# Mutating an antibody Fv against a STAS domain-containing protein

The surface this antibody covers on its target, a STAS domain-containing protein, consists mostly of helices and an adjoining loop.

Target sequence: MSLIFKGNVAHLVDQVTVEDAETLLEWLTQQPVGKVNLKKLEHLHAANLQVLMATCPKVTAWPANPDTRAWLDAALQQS

Starting heavy (HC) and light (LC) variable domains: VH: EVQLVESGGGLVQPGGSLRLSCAASGLTISDYTMRWVRQAPGKGLEWVSLINIHGGTHYADSVKGRFIISRHNSKNILYLQMNSLRAEDTAVYFCARGTRHLSFDVWGQGTAVTVSA VL: DIQLTQSPSFLSASVGDRVTITCRASQGVLSVLAWYQQKPGRAPKLLIYAASRLQSGVPSRFSGSGSGTVFTLTISSLQPEDFATYYCQQMLDYSATFGQGTKLEIK

Numbering is sequential along each chain. Initially, LC L30 rests against target A21, E22 and L25, and LC V32 also meets L25. LC L92 contacts target Q50, HC L102 target T29 and A54, and HC I53 target C56.

All structures and binding outcomes here are computer predictions, not measurements. Each candidate is compared with the working design, the best so far.

## HC N to S at position 52, HC T to Y at position 57

What happens to predicted affinity when these mutations are introduced?

Result: It falls. In CDR-H2, N52 grazes target C56 and T57 has no stable contact. The candidate cannot be placed reliably, and those sparse contacts do not explain the loss.

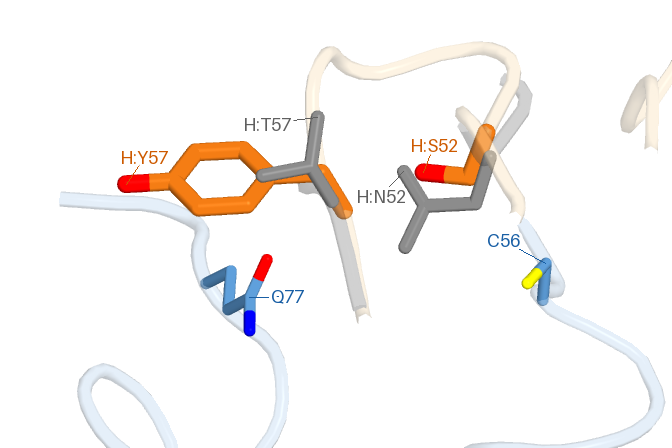
HC S52 and Y57 overlaid on the earlier pose near target C56 and Q77, with old side chains gray, new ones orange and target residues blue. Only one of the repeated predictions is pictured each time, with dashes for its possible hydrogen bonds; the text follows the consensus of the predictions, so the two can differ.

## HC L to M at position 102, LC L to I at position 30

Is complex formation predicted to be favoured or disfavoured by this pair?

Result: Strongly disfavoured. Both leucines lie against the target, HC L102 from CDR-H3 and LC L30 from CDR-L1. The replacements stay hydrophobic yet yield no dependable pose, suggesting that shape matters at one or both sites.

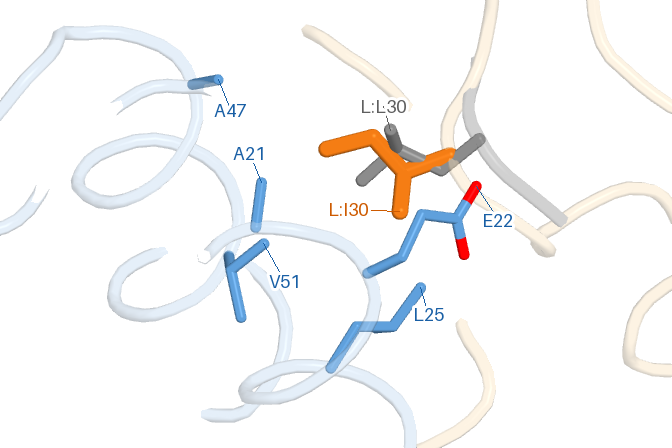
LC I30 overlaid on the earlier pose near target A21, E22 and L25.

## HC N to Y at position 52, HC H to I at position 58

If we make these mutations, do we lose predicted affinity?

Result: Yes, it falls. N52 only brushes target C56, and H58 has no lasting contact. Tyrosine's bulk may fit poorly, but the candidate's pose is too uncertain to tell.

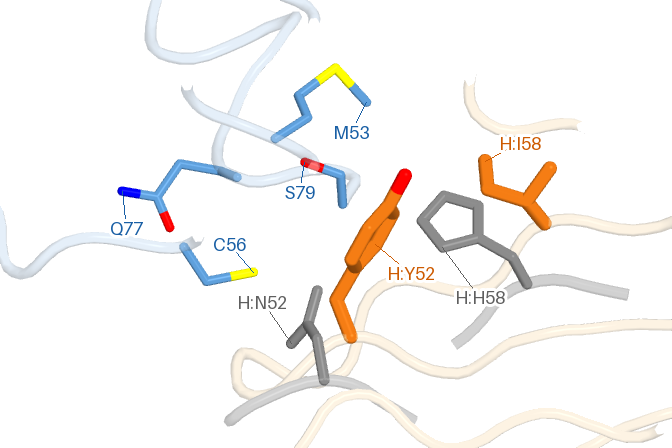
HC Y52 and I58 with target M53, C56 and Q77.

## LC L to V at position 30, LC L to Y at position 92

How would you evaluate this pair's effect on modelled affinity?

Result: It decreases sharply, and no trustworthy pose emerges. Valine may fall short of the target's A21, E22 and L25 patch, while tyrosine may crowd target Q50, where CDR-L3's leucine sits.

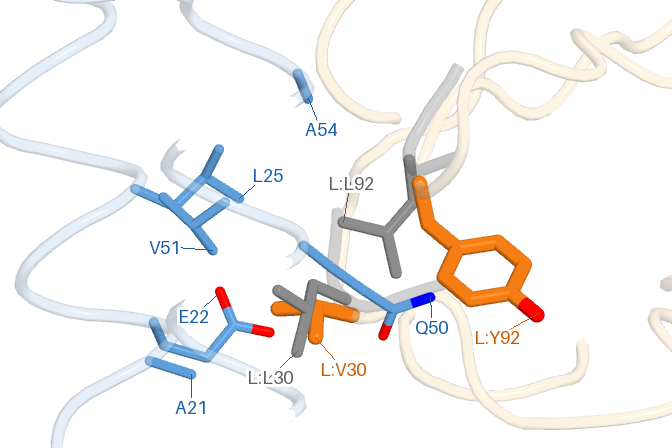
LC V30 and Y92 overlaid on the earlier pose near target L25 and Q50.

## HC H to R at position 54, LC V to L at position 32

True or false: would these mutations cost some predicted binding?

Result: True, binding is lost. HC H54 skims target C56 and P57, and LC V32 presses on target L25. Either longer replacement might fit badly, though the candidate's placement is unresolved.

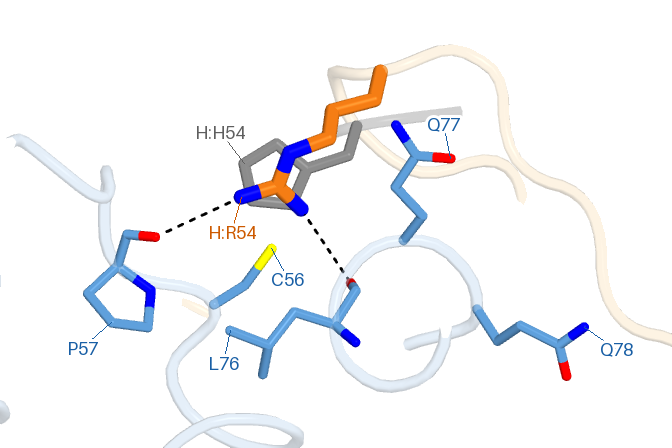
HC R54 with target C56, P57 and Q78.

## LC L to E at position 30, LC S to T at position 31

Is this candidate a predicted improvement over the working design?

Result: No, it is a large step backward, with no reliable pose. S31 only grazes target E22 and L25. The likelier cause is glutamate, which replaces hydrophobic packing with a negative charge beside target E22.

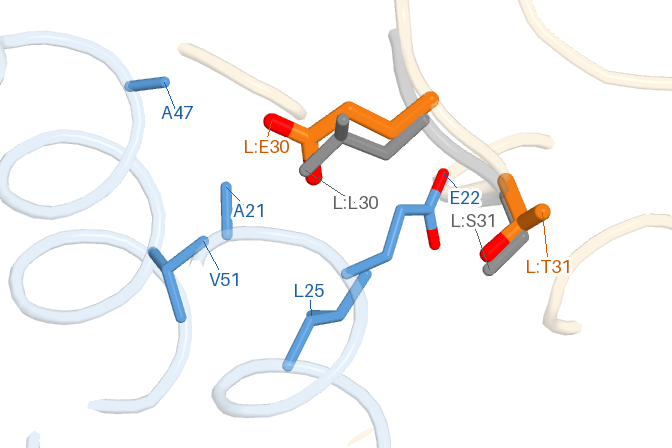
LC E30 and T31 overlaid on the earlier pose near target E22 and L25.

## HC I to P at position 53, HC L to V at position 102

What happens to computed affinity with these substitutions?

Result: It falls, and the pose becomes uncertain. Proline could distort CDR-H2 where isoleucine meets target C56, and valine may not span target T29 and A54 as leucine does.

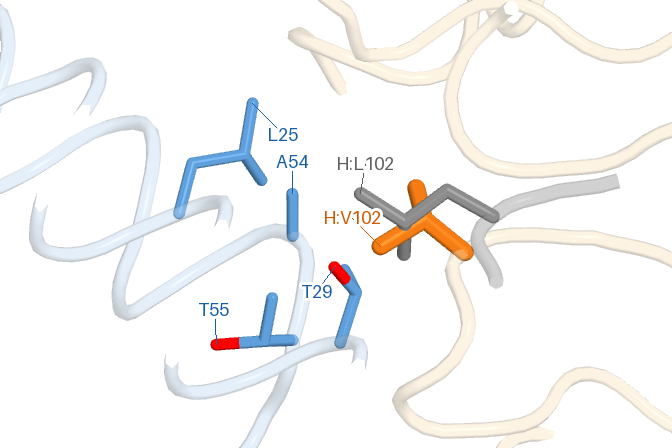
HC V102 with target T29, A54 and T55.

## LC S to T at position 31, LC D to G at position 93

Do these mutations favour or disfavour complex formation in the model?

Result: They favour it, and this becomes the working design. Position 31 still only brushes target L25, no longer touching E22. Where D93 grazed target Q50, G93 forms a backbone-to-backbone hydrogen bond with it, perhaps because glycine lets CDR-L3 settle closer. LC L92 adds packing on target V51, LC Y94 hydrogen-bonds to the backbone of target L76, and HC R100 meets target T29. Neither mutation's share is isolated.

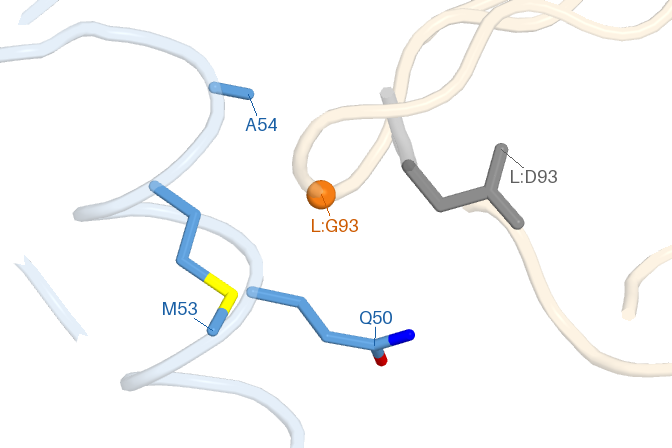
LC G93 with target Q50, M53 and A54.

## HC T to I at position 57, LC L to E at position 92

If we make this pair, does predicted affinity drop?

Result: Yes, steeply, leaving no credible pose. HC T57 has no stable contact, whereas LC L92 covers target Q50 and V51. Burying a charge against that valine is plausibly costly.

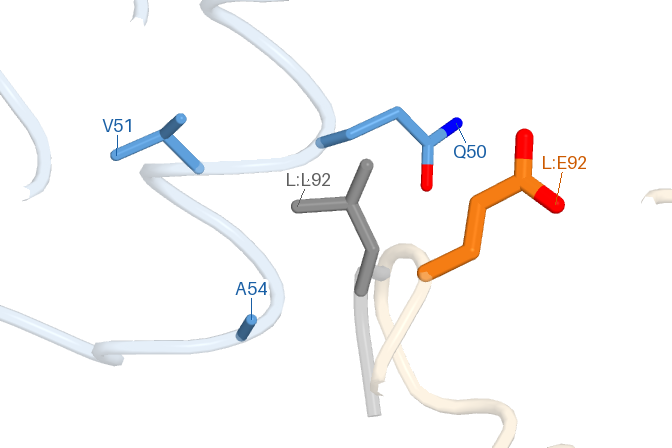
LC E92 with target Q50, V51 and A54.

## HC L to E at position 102, LC Y to F at position 94

What effect should these mutations have on affinity?

Result: Predicted affinity decreases greatly, and the candidate has no settled pose. Glutamate puts charge where HC L102 covers target T29, A54 and T55. LC Y94 lies against target M53 and L76 and hydrogen-bonds to the L76 backbone; phenylalanine lacks its hydroxyl. Either change could be responsible.

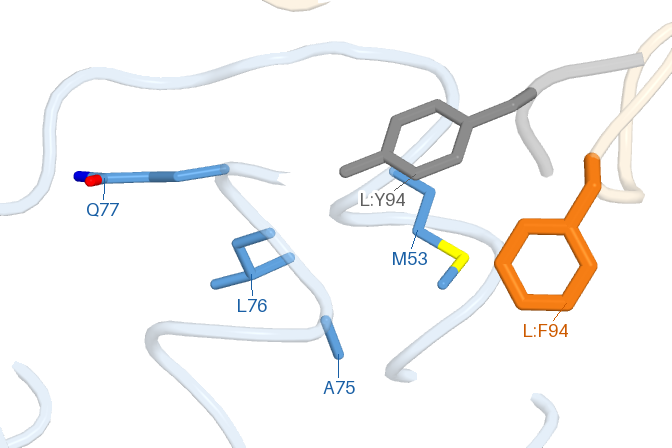
LC F94 overlaid on the earlier pose near target M53 and L76.

## HC H to S at position 58, HC F to L at position 104

True or false: is this pair expected to weaken binding?

Result: False; predicted binding strengthens, and both mutations join the working design. Neither position holds a target contact before or after. Elsewhere, HC I53 regains packing on target C56, HC H54 meets target Q78, and HC H101 hydrogen-bonds to the backbone of target T29. The smaller side chains may let CDR-H2 and CDR-H3 reposition.

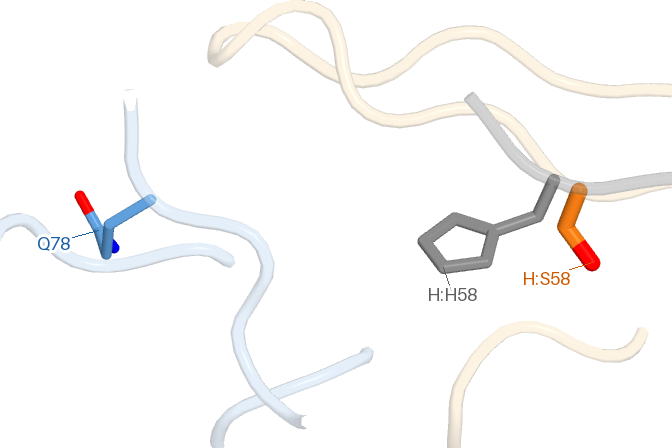
HC S58 with target Q78.

## HC T to S at position 99, LC A to G at position 96

Does this candidate improve on the working design's predicted binding?

Result: Yes, and it is carried forward. Each mutation removes a methyl group, in CDR-H3 and CDR-L3 respectively, without steady target contact before or after. HC H54 even loses a backbone hydrogen bond to target S79, so contacts do not explain the gain.

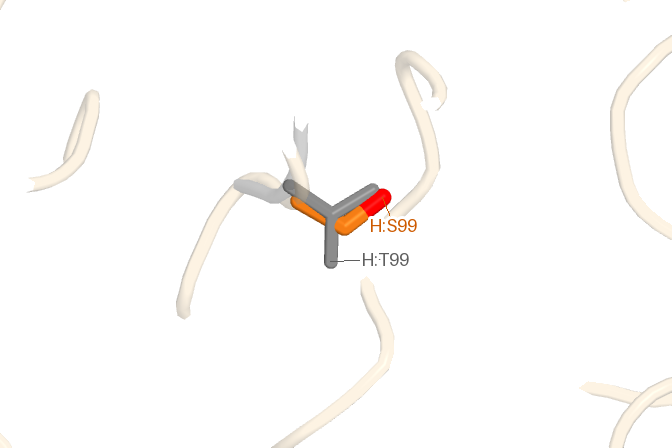
HC S99, with no target residue close enough to draw.

## HC G to E at position 56, LC L to A at position 30

What becomes of predicted affinity when these mutations are made?

Result: It falls heavily, with no dependable pose. Alanine probably leaves target A21, E22 and L25 uncovered. Glutamate adds bulk and charge where HC G56 skims target Q77, which may also hurt.

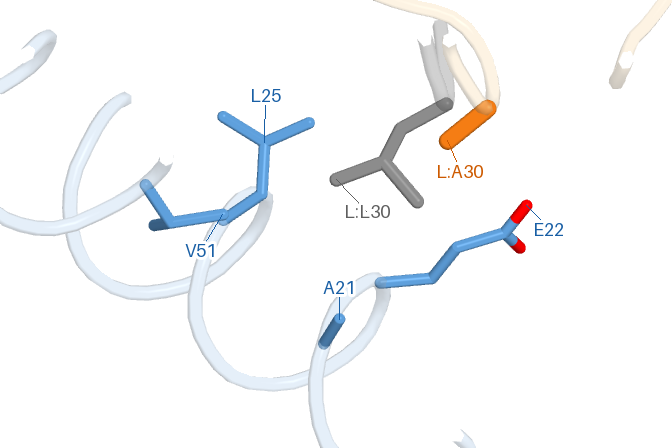
LC A30 overlaid on the earlier pose near target A21, E22 and L25.

## HC I to L at position 53, LC Y to L at position 94

Is the modelled complex favoured or disfavoured by this pair?

Result: Disfavoured. HC position 53 keeps its contact with target C56. LC L94 retains target M53 but loses tyrosine's packing on Q77 and hydrogen bonds to the A75 and L76 backbone, a plausible cause. Contacts from HC H54 to target Q78 and HC T57 to target Q77 also disappear.

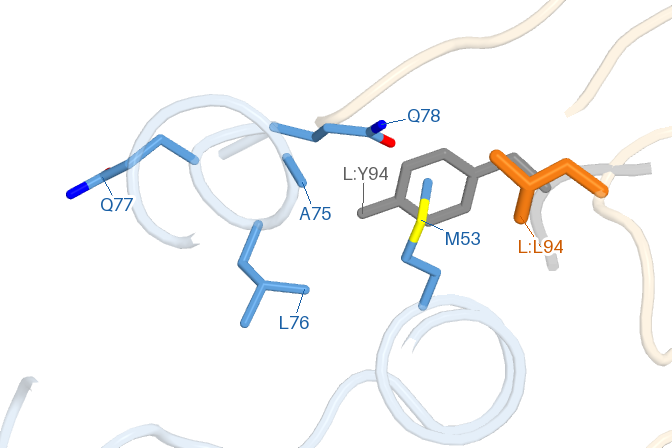
LC L94 with target M53, A75, L76 and Q77.

## HC H to L at position 54, LC L to F at position 30

If we introduce these mutations, do we lose computed affinity?

Result: Yes, a great deal. LC F30 keeps leucine's contacts and adds target A47. HC L54 still touches target C56, but loses histidine's hydrogen bonds to the C56 and P57 backbone and its packing and hydrogen bond with Q78. HC T57's backbone bond to target Q77 also goes. Extra hydrophobic contact apparently cannot replace this polar network.

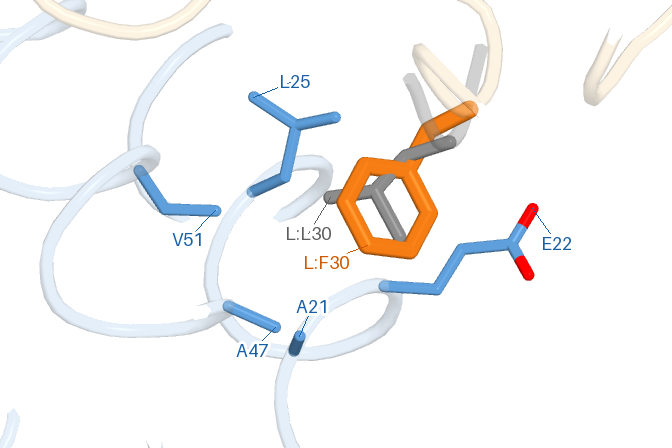
LC F30 with target A21, E22, L25 and A47.

## The best design and what the target wants

The best design carries HC S58, S99 and L104 with LC T31, G93 and G96. Its predicted binding is far better than the starting design's, with moderate confidence in the interface.

Final sequence: VH: EVQLVESGGGLVQPGGSLRLSCAASGLTISDYTMRWVRQAPGKGLEWVSLINIHGGTSYADSVKGRFIISRHNSKNILYLQMNSLRAEDTAVYFCARGSRHLSLDVWGQGTAVTVSA VL: DIQLTQSPSFLSASVGDRVTITCRASQGVLTVLAWYQQKPGRAPKLLIYAASRLQSGVPSRFSGSGSGTVFTLTISSLQPEDFATYYCQQMLGYSGTFGQGTKLEIK

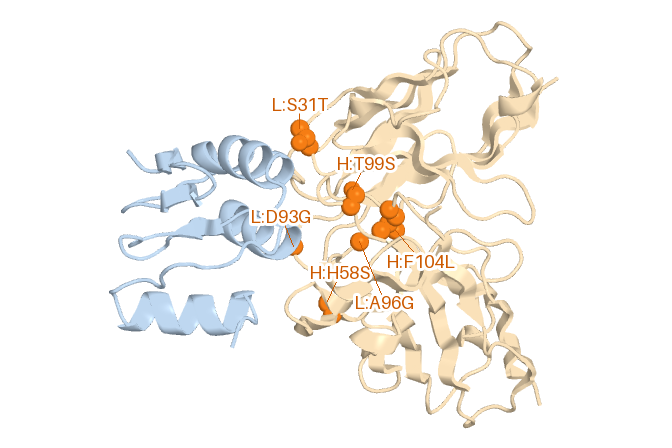
The final complex, target pale blue and binder pale orange, with mutated side chains as orange spheres.

Mutations come in pairs, so individual preferences are inferences. The predictions favour leucine at LC 30 against target A21, E22 and L25, at LC 92 against Q50 and V51, and at HC 102 against T29, A54 and T55. They also favour keeping LC V32 on target L25, and HC N52 and I53 on target C56.

Polar contacts complete the interface: LC Y94 with the backbone of target A75 and L76, HC H54 with target C56, P57 and Q78, and LC G93 with the backbone of target Q50. Smaller side chains at HC 58, 99 and 104 and LC 96 accompany predicted gains without steady target contact.

The predictions argue against charging or reshaping the three leucines, even conservatively, and against stripping the hydrogen-bonding groups from HC H54 or LC Y94.